Researcher: The target is a DUF551 domain-containing protein from the Rhizobium/Agrobacterium group: MKWNSASNLPAERLVFLMFDHLASAQWVGYVNRDGICEWPEQVRGYRPTAWQEVIVDLTRIKAVGG

The starting antibody Fv, with heavy (HC) and light (LC) chains each numbered sequentially, is: VH: QVQLVQSGAEVKKPGASVKLSCKASGFTFTDSFISWVRQAPGQGLEWMGEIDLENGETNYAQKFQGRVTITADTSTSTAYMELSSLRSEDTAVYYCARIRPYIDRRLPQPVFRSEFSWGQGTLVTVSS VL: DIQMTQSPSSLSASVGDKVTITCHASQGGLLLVAWYQQKPGKAPKPLIYAMNRPESGVPSRFSGGGSGADYTLTISSLQPEDFATYYCQQYSLTPLTFGQGTKVEIK

Predicted starting complex, target first:
Amino acid sequence: MKWNSASNLPAERLVFLMFDHLASAQWVGYVNRDGICEWPEQVRGYRPTAWQEVIVDLTRIKAVGG
Amino acid sequence: QVQLVQSGAEVKKPGASVKLSCKASGFTFTDSFISWVRQAPGQGLEWMGEIDLENGETNYAQKFQGRVTITADTSTSTAYMELSSLRSEDTAVYYCARIRPYIDRRLPQPVFRSEFSWGQGTLVTVSS
Amino acid sequence: DIQMTQSPSSLSASVGDKVTITCHASQGGLLLVAWYQQKPGKAPKPLIYAMNRPESGVPSRFSGGGSGADYTLTISSLQPEDFATYYCQQYSLTPLTFGQGTKVEIK
Repeated sequence: MKWNSASNLPAERLVFLMFDHLASAQWVGYVNRDGICEWPEQVRGYRPTAWQEVIVDLTRIKAVGG
Repeated sequence: QVQLVQSGAEVKKPGASVKLSCKASGFTFTDSFISWVRQAPGQGLEWMGEIDLENGETNYAQKFQGRVTITADTSTSTAYMELSSLRSEDTAVYYCARIRPYIDRRLPQPVFRSEFSWGQGTLVTVSS
Repeated sequence: DIQMTQSPSSLSASVGDKVTITCHASQGGLLLVAWYQQKPGKAPKPLIYAMNRPESGVPSRFSGGGSGADYTLTISSLQPEDFATYYCQQYSLTPLTFGQGTKVEIK
């Protein structure tokens, strides 16, 4: 359960995000290539301060659209 | 509009089998998983298994392995669950459910979403 | 397999109370967790997915969260229509698993 540094933050995929400067600090979401949160809307535009892998079977995550 | 419509109530004797149906509409049938979940009277929800509608792969809870078979017919957009060697403790409401985490790439930025839809439930009563 | 241990099993509360329901996962690591509301004779209704994301149309008094292996559903100001049984579910790994449920009764 160790949080990873934002310096190696993955882009454009789902992870758990930490925003140490916000009252509601922990979110499932993703960032763009500049490390800025794109989703969810509640933290869009903020920079996460840490991250952690979400446990998920990726074979159960379907893609919609092209 | 997504809908899951289930077959009607069943009364069975111990030792028999039951096959329930779940007809889907309002979504691309093959992009989803269909789960079967049961609920005994006054009790909680119990996941039985699922089928990947894209490739037909199934996963069953260990408790039901060997007694449950989940199938689908893409031509009719219908999933099925068959439970064999019925016992009185199999008396329950049986739900089909679409429990679908996905990445939506139809937008300029990909978005993680989950879609949840439940059928109305089918009561199966097992009694002597 | 990941067990979800839900607590409390039941609670009584008054309209306007803050209610918190907890699910504990038997395995460390952060999971995709959903919360459902179920009223007698009805199918479960999804409230929260991905730990803290509300479903469309869900009142803002419902919120989800998590810390470590514990996941929470909070109703900030209980309303009469919130009298129901609530379930958590992890949907990260098969077998998908539910908590045992929490019955919320109006005092």

Modeller: All structures and binding outcomes here are computed predictions, not laboratory measurements.

Researcher: What does LC Y49V do to complex formation?

Modeller: Complex formation is predicted to be disfavoured, so the starting design remains the baseline. Neither side chain at this framework position touches the target steadily, so contacts don't explain the loss. The tyrosine may support the neighbouring CDR-L2.

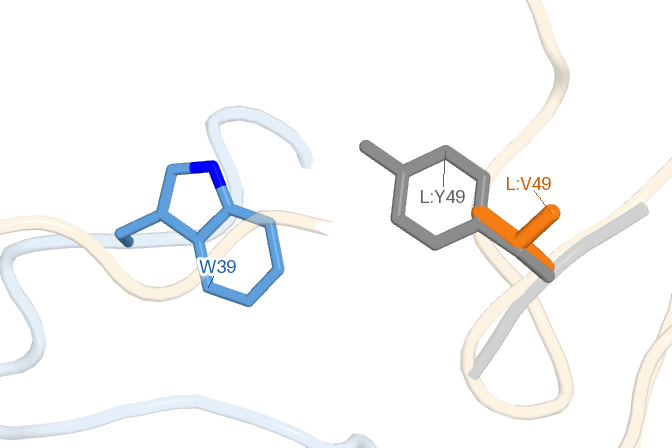
LC Y49V near target W39, with the old side chain gray, the new one orange and the target blue. Throughout, dashed lines are the polar contacts of just the one model drawn; the description keeps to bonds found in a majority of the models.

Researcher: Is it a worse binder with HC E54Y and LC R53D?

Modeller: Yes, it is predicted to bind worse. In CDR-H2, HC E54 forms a salt bridge with target K62, which tyrosine cannot replace. In CDR-L2, LC R53 lies against target W39, whereas aspartate only grazes W39 and Q42. Either loss could be responsible.

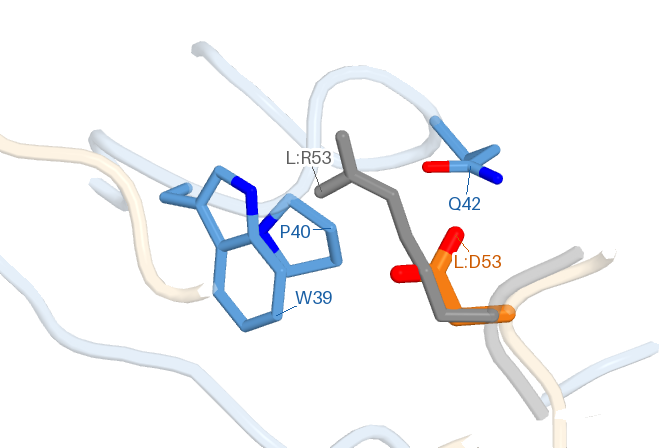
LC R53D beside target W39, P40 and Q42.

Researcher: Do LC L30I and LC E55Q make it less sticky?

Modeller: No, it is predicted to be stickier, and this becomes the baseline. In CDR-L1, LC I30 keeps leucine's contact with target F16 and its backbone hydrogen bond to I55, but trades Q52 for V54, plausibly a better hydrophobic partner. LC 55 makes no steady contact either way. Elsewhere, HC P110 settles against target Y30 and LC R53 hydrogen-bonds to target Q42. The two changes can't be credited separately.

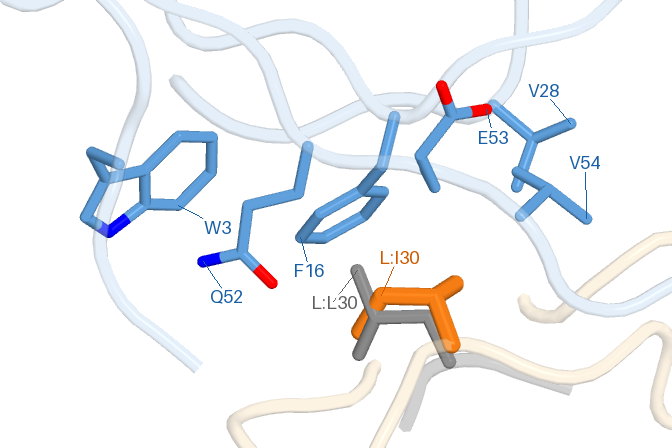
LC L30I among target F16, Q52 and V54.

Researcher: How do LC L32A and LC R53G affect complex formation?

Modeller: It is predicted to be strongly disfavoured. In the baseline, LC L32 covers target V54 and V56, while LC R53 meets target W39 and P40, with a salt bridge to E41 and the bond to Q42. The variant has no reliably placed complex to inspect, but removing so much side chain probably weakens both footholds.

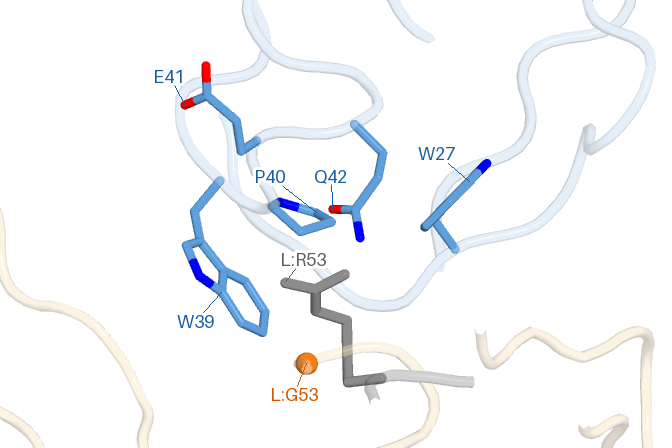
LC R53G with target W39, P40, E41 and Q42.

Researcher: Does it bind worse than the baseline with HC I103T and HC F112G?

Modeller: No, predicted binding is about the same, and the baseline stays. In CDR-H3, HC I103 contacts target I61 and pairs its backbone with K62 and V64; threonine only brushes I61 and K62. HC F112 rests on target L14, W39 and I61, which glycine leaves uncovered. LC S92 gains contact with target I55, but the contacts don't explain why such losses are tolerated.

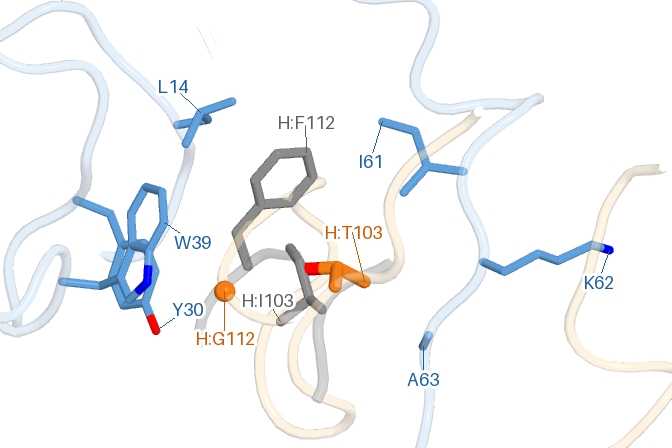
HC I103T and HC F112G with target L14, W39, I61 and K62.

Researcher: Is it less sticky with HC R105Y and LC G29F?

Modeller: Yes, less sticky in the prediction. HC Y105 keeps arginine's backbone bond to target V64 and adds contact with the tail, at A63, G65 and G66. LC F29 only skims target M1 and I55, much as glycine skimmed I55. HC Q109 loses its hydrogen bond to target R44. Replacing glycine might also strain CDR-L1, though the cause is unresolved.

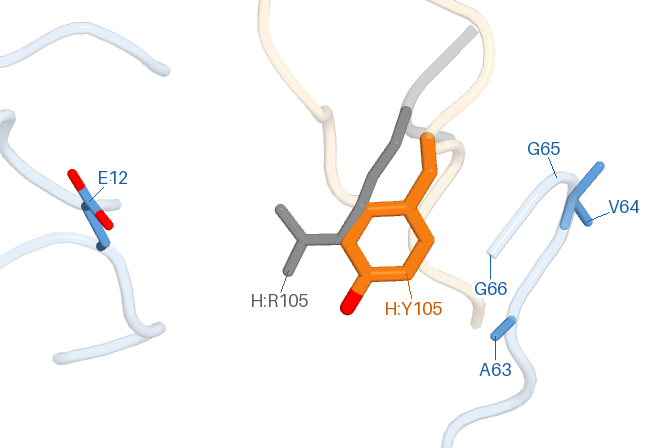
HC R105Y beside target A63, V64, G65 and G66.

Researcher: What happens to complex formation with HC P101K and LC S92T?

Modeller: It is predicted to be heavily disfavoured, with no trustworthy binding arrangement. In the baseline, HC P101 makes a backbone bond with target K62, and LC S92, in CDR-L3, hydrogen-bonds to the backbone of target I55 and D57. Lysine might be repelled by target R60 and K62, or threonine's extra methyl might crowd those bonds.

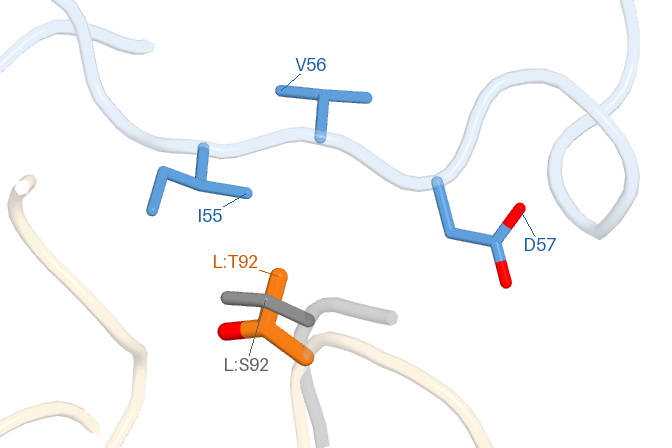
LC S92T beside target I55, V56 and D57.

Researcher: Is it a worse binder after HC F33L and HC R100T?

Modeller: No, it is expected to bind about equally, so neither is kept. In CDR-H1, leucine lies against target R60 and K62 as phenylalanine does, suggesting the ring is dispensable. HC T100 touches target K62, where arginine only grazed V64, without evident benefit.

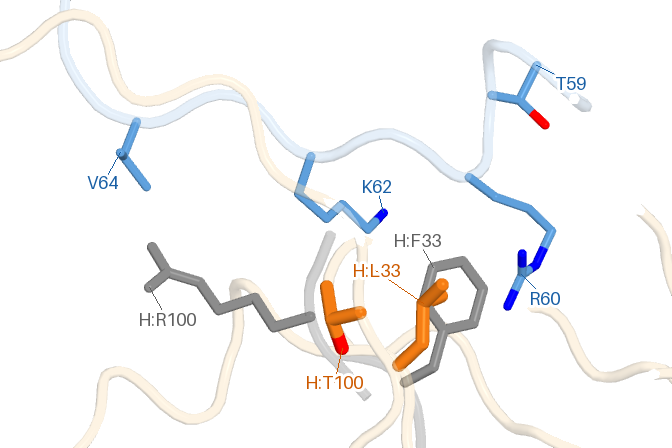
HC F33L and HC R100T with target R60, K62 and V64.

Researcher: Does LC R53I make it less sticky?

Modeller: No, it is predicted to be stickier, and it joins the baseline. Isoleucine gives up the salt bridge to target E41 and the hydrogen bond to Q42, keeps W39 and P40, and adds W27. This single change suggests that nonpolar contact with the tryptophans is worth more than those polar links, which compete with water. The earlier aspartate and glycine would offer little such surface.

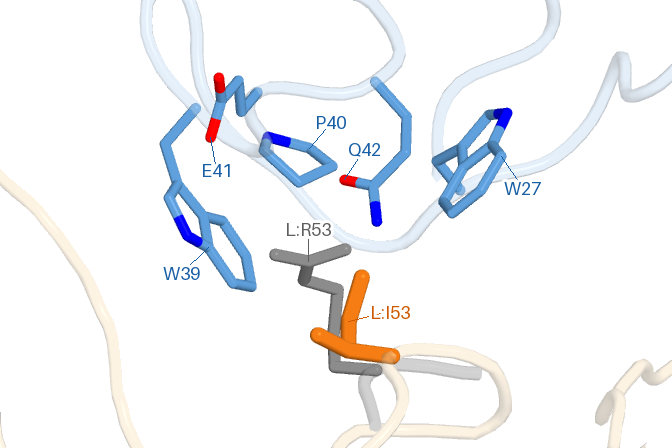
LC R53I with target W27, W39, P40, E41 and Q42.

Researcher: What is the effect of HC F33Y and LC L93R on complex formation?

Modeller: It is predicted to be disfavoured. HC Y33 keeps target R60 and K62 and adds a hydrogen bond to the T59 backbone. LC L93 spans target I55, V56 and D57, whereas arginine retains only I55. HC D104 also loses target V64. The lost packing may outweigh the new bond.

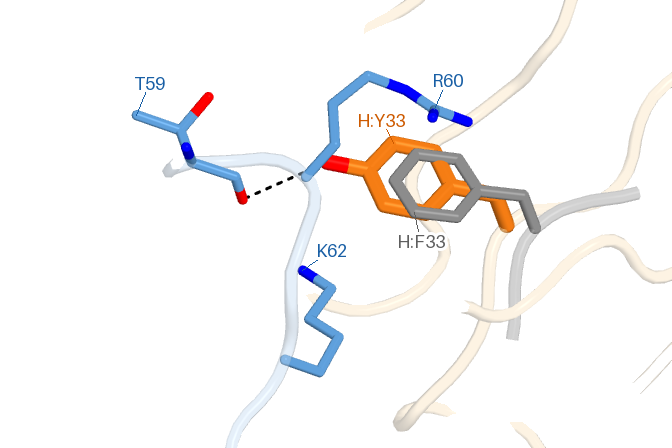
HC F33Y with target T59, R60 and K62.

Researcher: Does it bind worse with LC G28N and LC I30V?

Modeller: Yes, far worse in the prediction. LC N28 only brushes target M1 and I55. LC V30 touches target I55 but lacks isoleucine's contacts with F16 and V54, and the backbone bond to I55 passes to LC G29. LC L31 moves from target I55 to F16 and V28, and LC L32 loses target V54. CDR-L1 seems to slip out of register, which either change could cause.

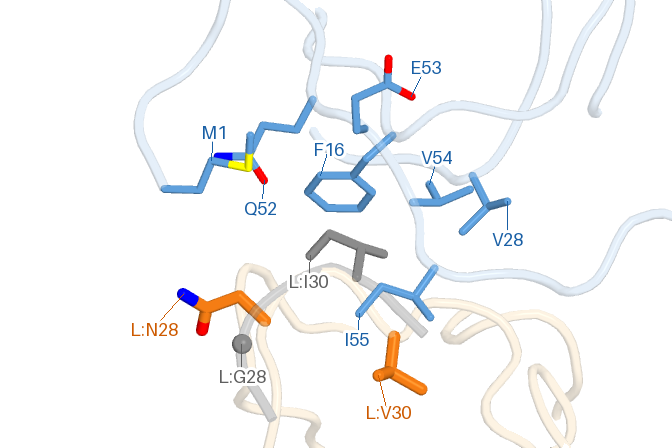
LC G28N and LC I30V with target M1, F16, V54 and I55.

Researcher: Is it less sticky with HC P101L and HC Q109F?

Modeller: No, it is predicted to be stickier, and both enter the baseline. HC L101 keeps the backbone bond to target K62 and adds packing against R60 and I61. HC F109 exchanges glutamine's hydrogen bond to target R44 for contact with both E38 and R44. Some contacts fade, including HC F33 with target K62 and LC Y91 and T94 with target R60. Covering the carbon-rich stems of charged residues may help, though neither change is isolated.

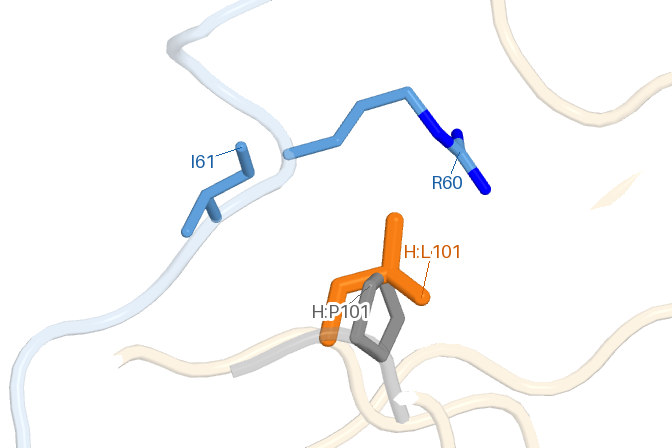
HC P101L beside target R60 and I61.

Researcher: How does complex formation respond to HC S32D and HC R100F?

Modeller: It is predicted to be essentially unaffected, and the baseline stands. HC D32 grazes target K62, where serine had no steady contact, and HC F100 rests against that lysine. HC F33 regains target K62, but HC L101 loses target R60, so gains and losses may cancel.

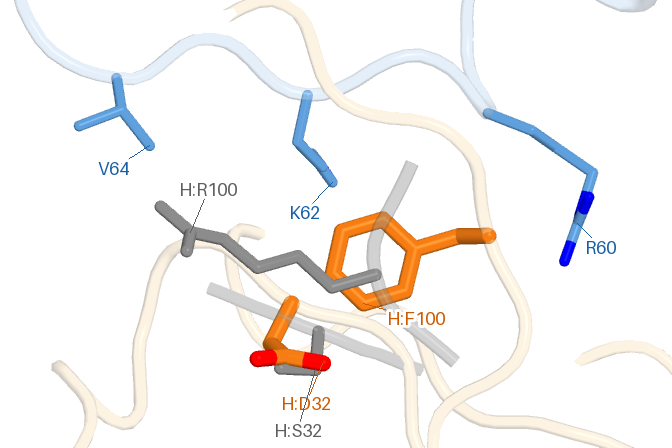
HC S32D and HC R100F with target R60, K62 and V64.

Researcher: Is it a worse binder with LC I30L and LC L93N?

Modeller: Yes, it is predicted to bind much worse. LC L30 keeps target F16 and the I55 backbone bond, but leaves V54 for M1, W3 and Q52. LC N93 hydrogen-bonds to the target D57 backbone but loses leucine's packing against I55 and D57, and LC S92 also loses packing against target I55. Uncovering V54 and I55 is a plausible cause.

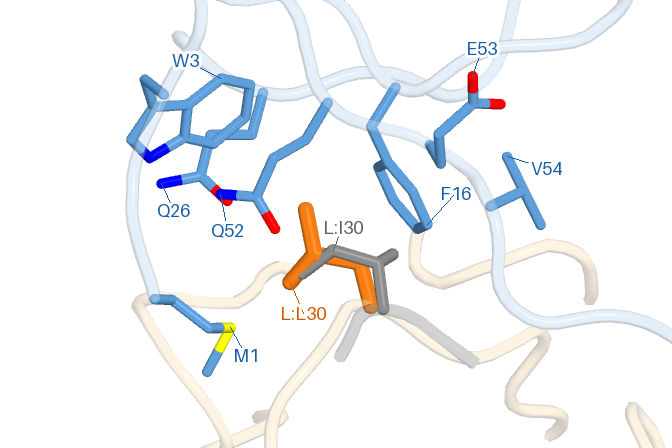
LC I30L among target M1, W3, F16, Q52 and V54.

Researcher: Do HC Y102S and LC I30T make it less sticky?

Modeller: No, it is predicted to be about as sticky, and neither is kept. HC S102 retains target K62 but loses tyrosine's contact with V64. LC T30 preserves target F16, V54 and the I55 backbone bond. Valine is similarly branched yet lost these in its pair, so the loop's seating may matter more than residue type alone.

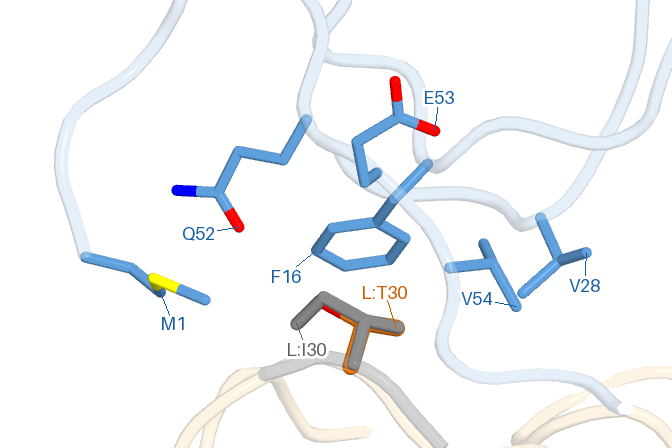
LC I30T with target F16, V28 and V54.

Researcher: What does LC Y49D do to complex formation?

Modeller: It is predicted to be disfavoured. Tyrosine now grazes target W39, while aspartate has no steady contact. Farther away, HC L101 loses target R60 as other HC contacts form. Since valine also fared worse, the ring probably has a supporting role that direct contacts don't reveal.

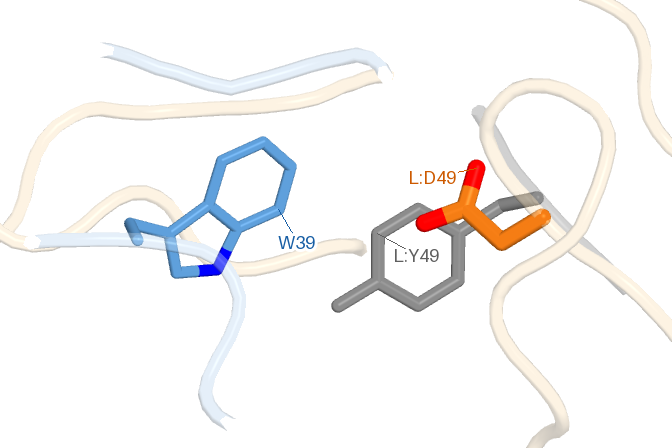
LC Y49D near target W39.

Researcher: Does it bind worse with HC F33L and HC D52N?

Modeller: No, predicted binding is about the same, so the baseline stays. HC L33 keeps target R60. HC N52 loses aspartate's salt bridge to target K62, and LC L96 loses target R60. HC E54, which also pairs with that lysine in the baseline, may make the bridge dispensable.

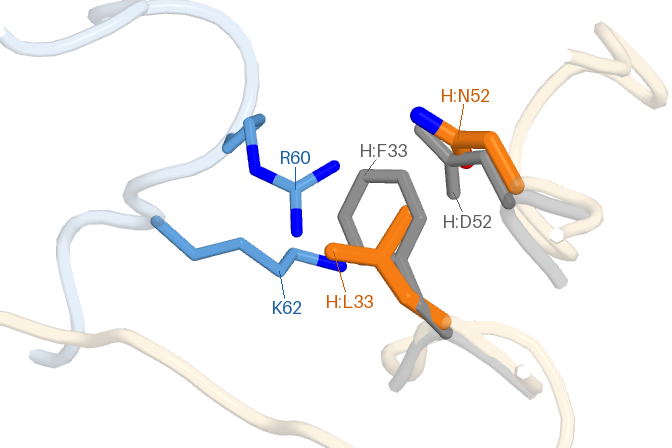
HC F33L and HC D52N with target R60 and K62.

Researcher: Which design is best overall?

Modeller: The one carrying LC L30I, E55Q and R53I with HC P101L and Q109F. It is predicted to bind far better than the start, with a confidently modelled interface: VH: QVQLVQSGAEVKKPGASVKLSCKASGFTFTDSFISWVRQAPGQGLEWMGEIDLENGETNYAQKFQGRVTITADTSTSTAYMELSSLRSEDTAVYYCARIRLYIDRRLPFPVFRSEFSWGQGTLVTVSS VL: DIQMTQSPSSLSASVGDKVTITCHASQGGILLVAWYQQKPGKAPKPLIYAMNIPQSGVPSRFSGGGSGADYTLTISSLQPEDFATYYCQQYSLTPLTFGQGTKVEIK

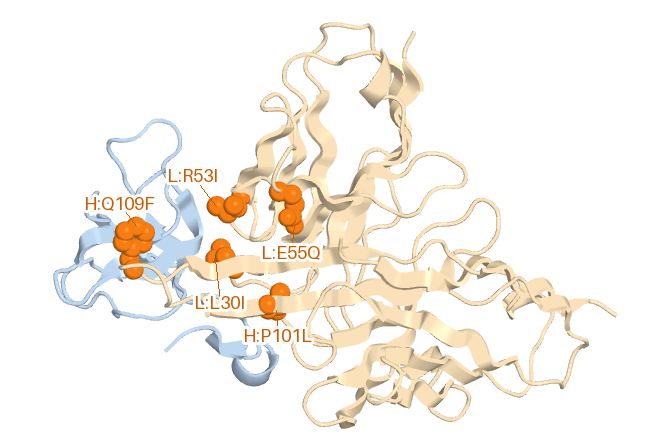
The final complex, with the target pale blue, the binder pale orange and changed side chains as orange spheres.

Researcher: What does this target want from a binder?

Modeller: The predictions favour hydrophobic packing around backbone hydrogen bonds. On the LC, that means isoleucine at 53 against target W27, W39 and P40, and a residue at 30 that reaches target F16 and V54, such as isoleucine. LC L32, S92 and L93 hold the target stretch from V54 to D57.

On the HC, they favour CDR-H3 backbone pairing with target K62 and V64, with leucine at 101 against target R60 and I61 and phenylalanine at 109 against target E38 and R44. Acidic HC E50 and E54 meet target R60 and K62, while HC 33, 52 and 100 appear more tolerant.

They argue against replacing LC Y49 with valine or aspartate. With less certainty, because the changes came in pairs, they also disfavour replacing the CDR-L1 glycines, shrinking LC L32, making LC 93 polar, and introducing HC K101 or LC T92.